# Shaping a nanobody against a bacterial acylphosphatase

The target is acylphosphatase from Dehalococcoides mccartyi, a small enzyme that hydrolyses acyl phosphates. The binder, a nanobody (VHH), is modelled against a site where a helix runs beside a β-strand.

Target sequence: MHCLRAIVKGKVQGVYFRDFTRTQATRLGLCGYAKNLANGAEVEVVAEGDKDALLEFLDLLRSGPPRAEVKDVETSWETATANYSDFRIKH

Starting nanobody: EVQLVESGGGLVQPGGSLTLSCAASGFTVSSSIMAWYRQAPGKKRELVAFIDYNGYTDYMDSVKGRFTISRDNAKNSVYLQMNSLRAEDTAVYYCAAYIGRLTGPSWGQGTLVTVSS

A model of the two together, with the target as the first chain:
Amino acid sequence: MHCLRAIVKGKVQGVYFRDFTRTQATRLGLCGYAKNLANGAEVEVVAEGDKDALLEFLDLLRSGPPRAEVKDVETSWETATANYSDFRIKH
Amino acid sequence: EVQLVESGGGLVQPGGSLTLSCAASGFTVSSSIMAWYRQAPGKKRELVAFIDYNGYTDYMDSVKGRFTISRDNAKNSVYLQMNSLRAEDTAVYYCAAYIGRLTGPSWGQGTLVTVSS
């Protein structure tokens, strides 16, 4: 079980990005969260699960929902902590 | 049209080496997540190694220290250097590209690696 921490940058707030992220993470069996960062231009995403699912998930984050414009995704790969029981939107 | 063409498979003795190549067209490997998978007969396909678009690489535990994934952006290609090969490495090896499709990655047709005396 692995952890992906991603900072998604661009036009990613106010475009249903966190809802899109939760939908895809749930479909892929991933746990964690998506949170808008205070700068208005970034979403923090933490996901834990199988490496296969995380690769597909990262690819989906780079695409985003239709109204999003993803400019960059910074990634950090870590050992999973098993601290999450579901995938949620954080405020 | 997205295409992935693997090559370099063959028969080798235990302890030997092979280099697998994956030539890509229809997209840019440097901006993609690229992976090698393998599937032995009667087994599930498993992720062997990946390289993300930031250059981060990782491997399944049983191949760490023996296999190296790399890419050549000028040739739009990805490689898997396989050293110290063992019988359990025998499989069809597939190149996979994550290019933003909801249906999962794009796949090559595979190249067979047989490790036998």

Residues are numbered sequentially along each chain, not by an antibody scheme. The target's helix presents L55 and L58 among charged residues such as K51, D59 and R62, while its strand presents T75 and W77. In the starting design, CDR2 spans helix and strand, and CDR1, CDR3 and part of the framework meet the helix.

All structures and outcomes here come from predicting complexes and scoring their interfaces, not from measurement. Each variant is made from, and compared with, the incumbent, the best design so far.

## 1. R101W and G104L

What happens when CDR3 takes two hydrophobic swaps, R101W and G104L?

The pair is expected to hurt and is dropped. In the incumbent, R101 only grazes target D59, and G104 does the same at target E56. The variant cannot be placed reliably on the target. Greasy bulk may suit these acidic neighbors poorly, or the loop may need its flexible glycine, but such faint contacts do not settle the cause.

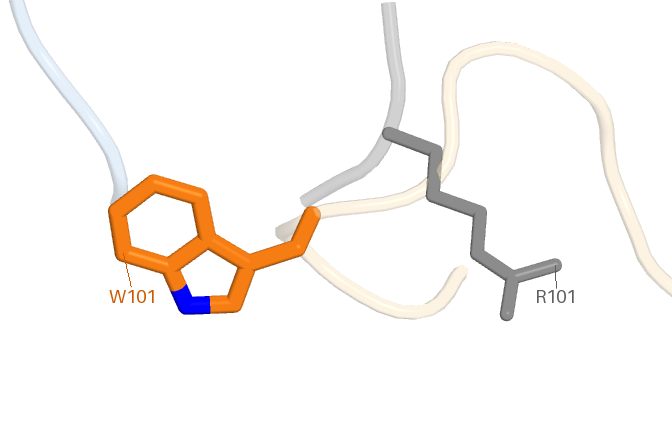
The binder's R101W swap, with no target residue near enough to draw; close-ups show old side chains in gray, new ones in orange and target residues in blue. The close-ups each come from a single predicted structure, whose polar contacts are dashed; the text goes by what most predictions agree on, which may be fewer bonds.

## 2. D52Y

How does D52Y, an aromatic ring in place of a small acid in the binder's CDR2, fare?

It is far inferior by the score, so the incumbent stays. Binder D52 hydrogen-bonds to target T75 and W77, whereas the tyrosine variant has no dependable bound arrangement. The large ring probably cannot reproduce those bonds in the space available.

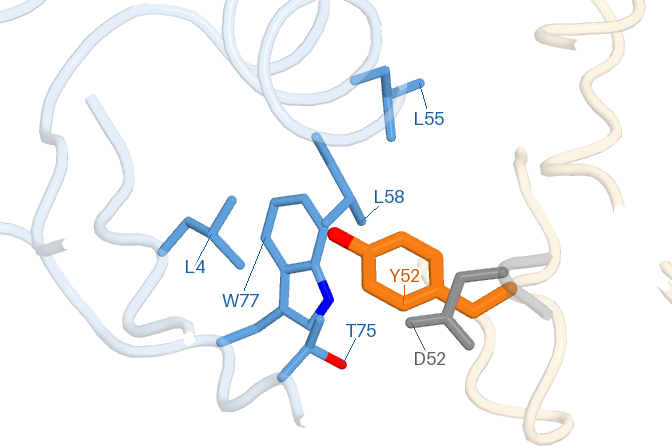
Binder D52Y laid onto the incumbent's pose, with target L4, L55, L58, T75 and W77.

## 3. F50W

What does enlarging a CDR2 ring with F50W do?

This swap is expected to hurt, and F50 is kept. The phenylalanine rests against target L55 and W77, bridging helix and strand. With tryptophan the predicted docking becomes uncertain, which suggests that this hydrophobic patch has little room to spare.

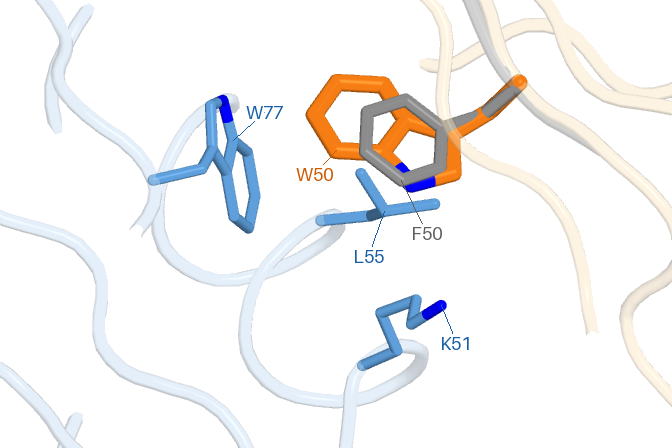
Binder F50W superimposed on the incumbent's pose, beside target K51, L55 and W77.

## 4. Y53H and I99V

What comes of pairing Y53H in CDR2 with I99V in CDR3?

The variant is superior by the score, and both swaps enter the incumbent. Binder H53 keeps the tyrosine's packing against target L58 and R62 and adds a hydrogen bond to the backbone of target V73. Binder I99 has a backbone hydrogen bond to target D59, but V99 only brushes that residue. The histidine's compact polar ring is a plausible source of the gain, although neither swap is tested alone.

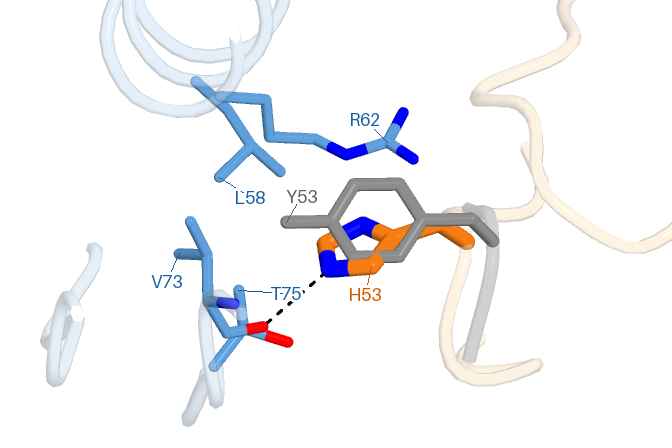
Binder Y53H among target L58, R62, V73 and T75.

## 5. F50I and Y56W

How does CDR2 respond to F50I together with Y56W?

The combination is expected to hurt badly and is set aside. In the incumbent, F50 touches target L55 and W77, and Y56 also leans on that tryptophan. The variant yields no trustworthy pose. Reshaping two partners of target W77 may spoil the fit around it, but the blame cannot be divided between them.

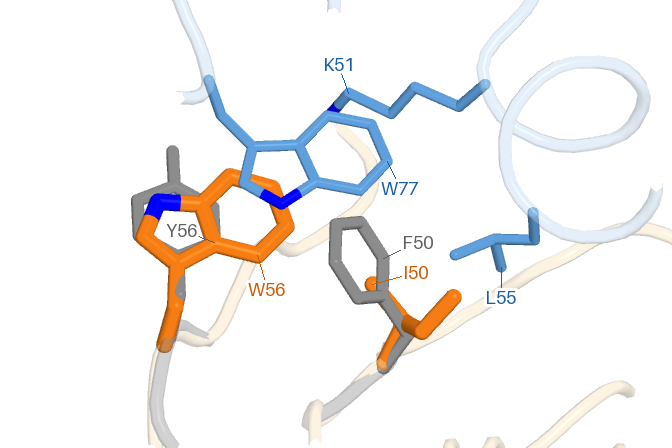
Binder F50I and Y56W laid onto the incumbent's pose, with target K51, L55 and W77.

## 6. G100R

What if G100R puts a long, positively charged side chain into CDR3?

It is expected to help, and the variant becomes the incumbent. Binder G100 hydrogen-bonds through its backbone to target D59. R100 instead lies against target R62 and hydrogen-bonds to the backbones of target R62 and V70. Nearby, binder R101 gains a backbone hydrogen bond to target S63, while binder L102 loses its packing against target L60.

Arginine's reach and its several hydrogen-bond donors probably matter more here than charge pairing, since its bonding partners are backbone groups.

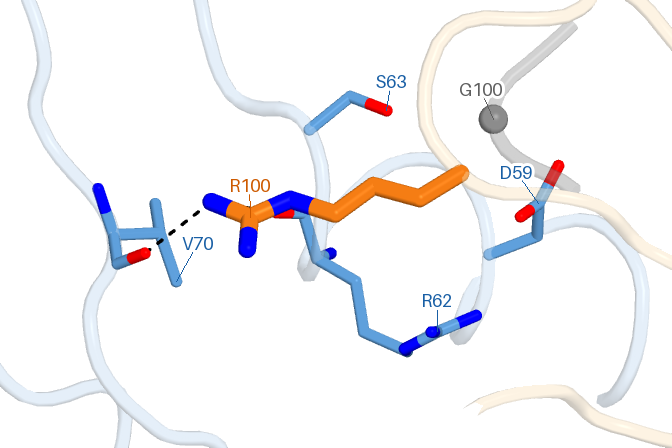
Binder G100R with target D59, R62, S63 and V70.

## 7. I33L and D52E

What is the effect of two conservative swaps in the binder, I33L in CDR1 and D52E in CDR2?

By the score the result is far inferior, and neither is kept. Binder I33 sits against target L58 and D59, and binder D52 bonds to target T75 and W77. After the swaps, no convincing complex emerges. Glutamate's extra length may misplace the acid group, or leucine's different branching may fit the helix poorly, or both.

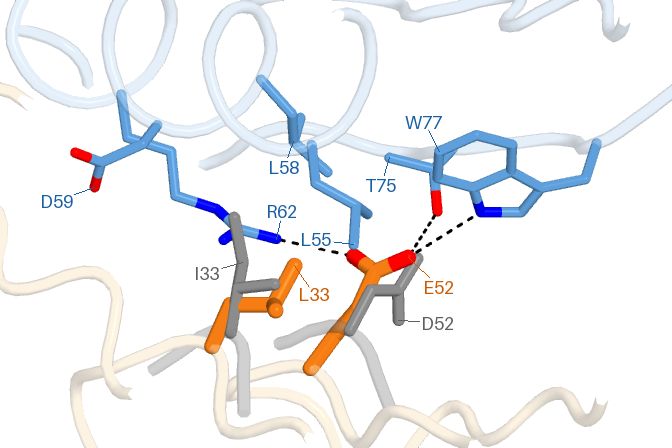
Binder I33L and D52E with target L55, L58, D59, R62, T75 and W77.

## 8. T103P

Does T103P, a proline in CDR3, change the prediction?

The variant is about level by the score, so the incumbent keeps T103. Neither threonine nor proline makes a consistent contact with the target here. The loop appears to tolerate the stiffer backbone without benefiting from it.

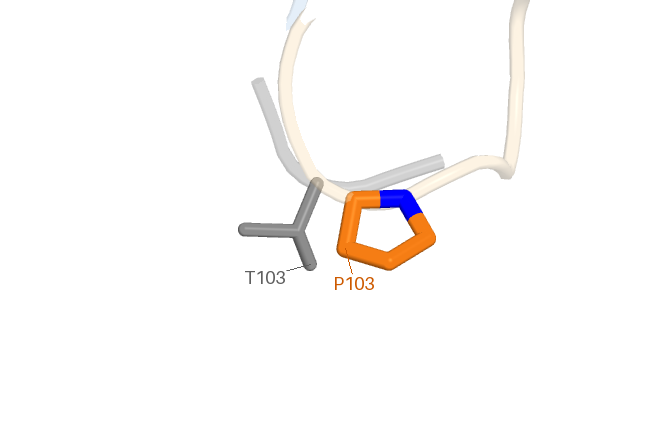
Binder T103P, with no target residue close enough to be shown.

## 9. F50L and Y56D

What follows when F50L and Y56D replace two CDR2 rings?

Together they are expected to hurt severely, and the incumbent stands. Its F50 now contacts target K51, L55 and W77, and its Y56 contacts target W77. The variant's placement is too uncertain to read contacts from. A smaller aliphatic side chain and a short acid probably cover the tryptophan less well than two aromatic rings, though their separate effects are unknown.

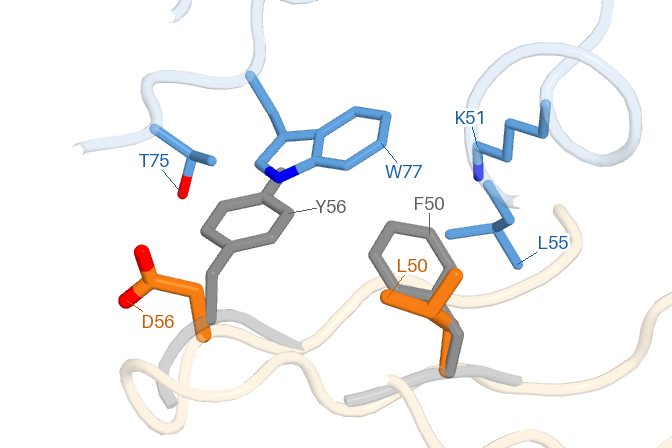
Binder F50L and Y56D overlaid on the incumbent's pose, with target K51, L55, T75 and W77.

## 10. D52F

How does the binder do with D52F, a nonpolar ring in CDR2?

This variant is far inferior by the score and is discarded. Phenylalanine's side chain cannot make the aspartate's hydrogen bonds to target T75 and W77, and no reliable pose is found. Taken with D52Y and the pair containing D52E, this suggests that the position needs a side chain that is both short and polar.

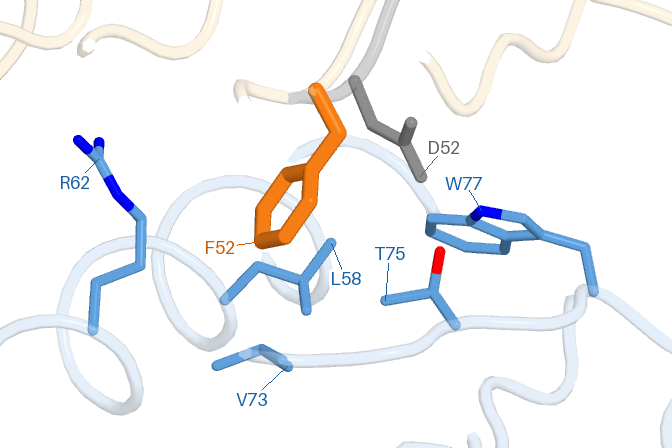
Binder D52F with target L58, R62, V73, T75 and W77.

## 11. Y56T

What does Y56T, a small polar residue in CDR2, do on its own?

A large loss is predicted: the swap is expected to hurt and is not carried forward. Binder T56 still touches target W77, as the tyrosine does, so the contact partner alone does not explain the result. A broad ring may cover the tryptophan in a way that a short, branched side chain cannot.

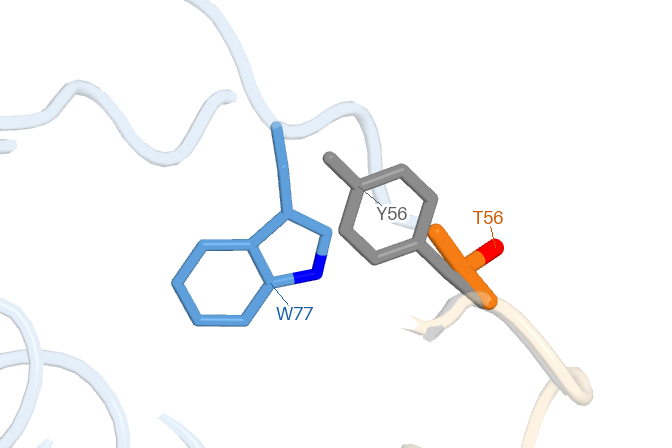
Binder Y56T next to target W77.

## 12. Y56V

And what about Y56V, a small nonpolar residue at the same CDR2 position?

Valine is inferior to the incumbent's tyrosine by the score, so Y56 stays. Both side chains pack against target W77. The setback is milder than with the similarly shaped threonine, which suggests that hydrophobic character counts here but does not replace the ring's area.

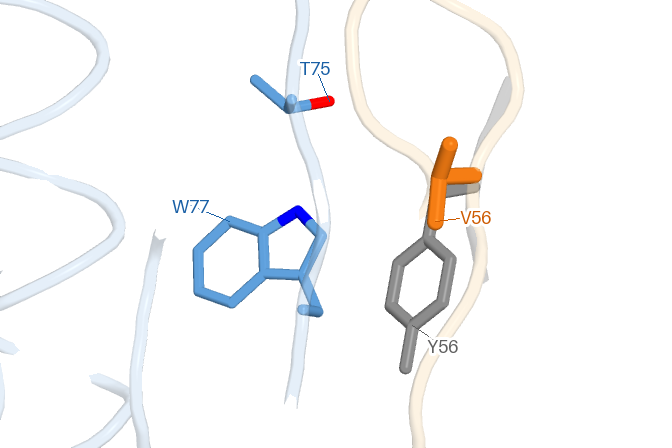
Binder Y56V beside target T75 and W77.

## 13. N54K

How does adding a positive charge to CDR2 with N54K turn out?

The swap is expected to help and joins the incumbent. Binder N54 hydrogen-bonds to both the backbone and the side chain of target T75. K54 trades those bonds for salt bridges to target D72 and E74, and also lies along E74. Because side chains alternate along a strand, these two acids point to the same side, which probably lets one flexible lysine engage both.

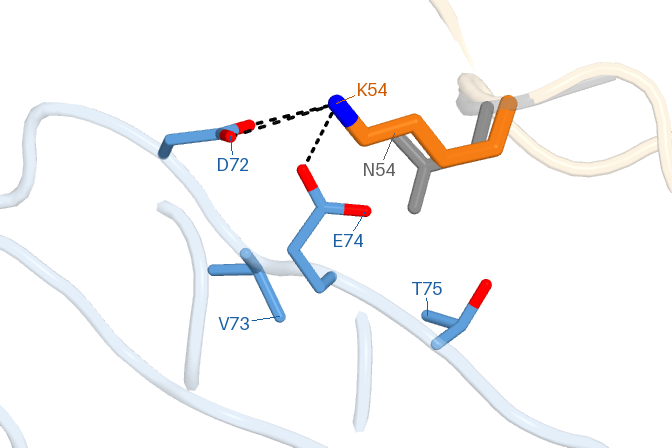
Binder N54K with target D72, V73, E74 and T75.

## 14. F50Y

What difference does one hydroxyl make in the CDR2 swap F50Y?

It leaves the design far inferior by the score, and the incumbent is unchanged. Binder F50 nestles against target L55 and W77, while the tyrosine variant has no well-defined placement. The hydroxyl may crowd the patch or be buried without a partner. Every variant that replaces F50, alone or in a pair, fares worse, consistent with a close fit to phenylalanine.

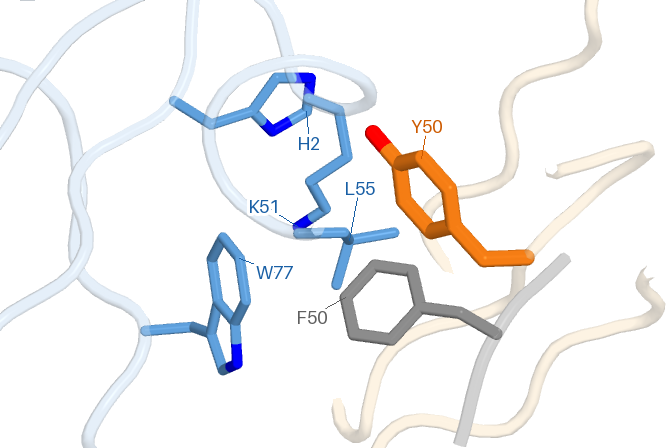
Binder F50Y with target H2, K51, L55 and W77.

## 15. Y56R

What happens when Y56R exchanges a CDR2 ring for arginine?

The swap is expected to hurt greatly, so tyrosine remains. Binder Y56 rests on target W77, but the arginine variant cannot be docked with confidence. Although arginine can stack on tryptophan in other proteins, its length, flexibility and charge seem a poor substitute for the ring here.

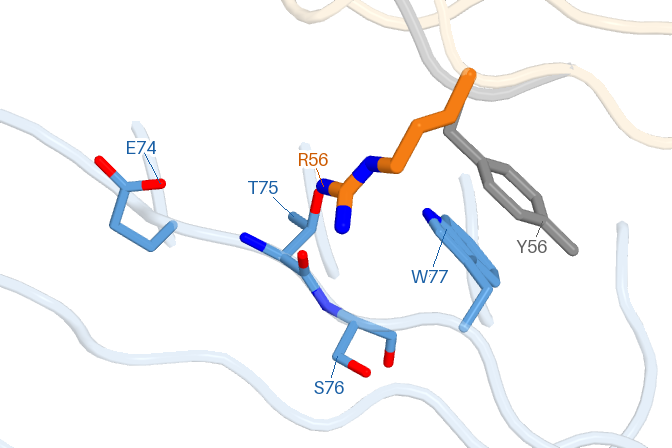
Binder Y56R laid onto the incumbent's pose, with target E74, T75, S76 and W77.

## 16. Y98K

How does Y98K, a lysine near the start of CDR3, compare?

It is far inferior by the score and is not adopted. In the incumbent, Y98 packs against target D59. Lysine could in principle pair with that acid, yet the variant gives no credible pose. The ring may supply packing or support the loop's shape, though this contact alone does not account for so large a loss.

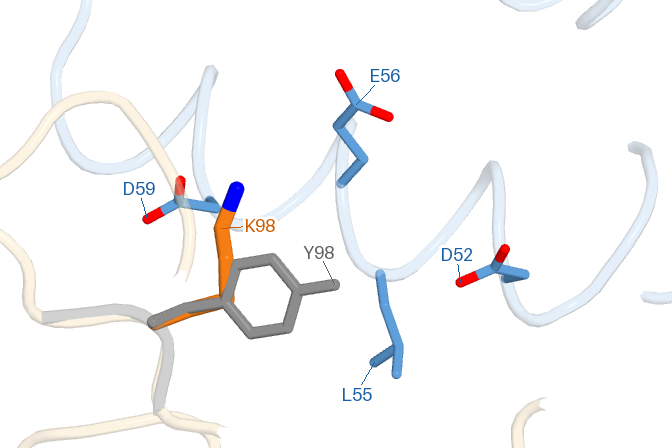
Binder Y98K superimposed on the incumbent's pose, with target D52, L55, E56 and D59.

## Which design comes out best?

The best is variant 13, which carries Y53H, N54K, I99V and G100R. It is far superior to the starting design by the score, although its interface is predicted with only moderate confidence.

Final nanobody: EVQLVESGGGLVQPGGSLTLSCAASGFTVSSSIMAWYRQAPGKKRELVAFIDHKGYTDYMDSVKGRFTISRDNAKNSVYLQMNSLRAEDTAVYYCAAYVRRLTGPSWGQGTLVTVSS

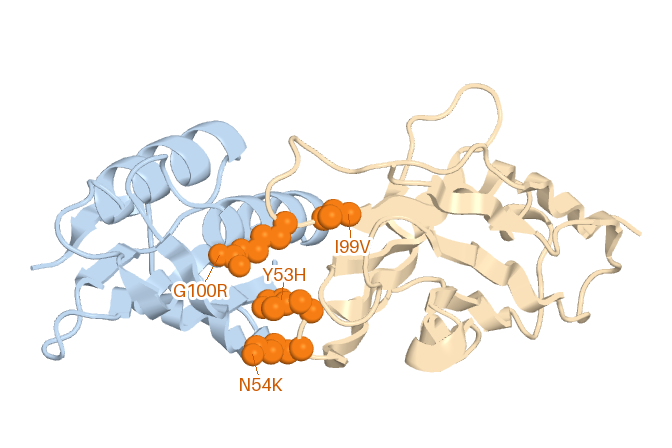
The whole final complex, with the target in pale blue, the binder in pale orange and the side chains that differ from the start as orange spheres.

## What does this target want from a binder?

The predictions favor a closely fitted CDR2 core around target L55, T75 and W77: phenylalanine at binder position 50, a short hydrogen-bonding aspartate at 52 and a broad tyrosine ring at 56. Along the helix, they prefer tyrosine to lysine at binder position 98. Binder I33 and L47 add hydrophobic packing, and binder D58 forms a salt bridge with target K51, but no variant isolates their roles.

Around that core, the predictions favor polar side chains that reach new partners. Lysine at binder position 54 meets target D72 and E74, and arginine at binder position 100 bonds to the backbones of target R62 and V70. Binder H53 reaches the backbone of target V73, although its predicted benefit is seen only together with I99V.

They argue against resizing or adding polarity to binder F50, putting a ring in place of binder D52, making binder position 56 small or charged, and combining bulky hydrophobic residues at binder positions 101 and 104.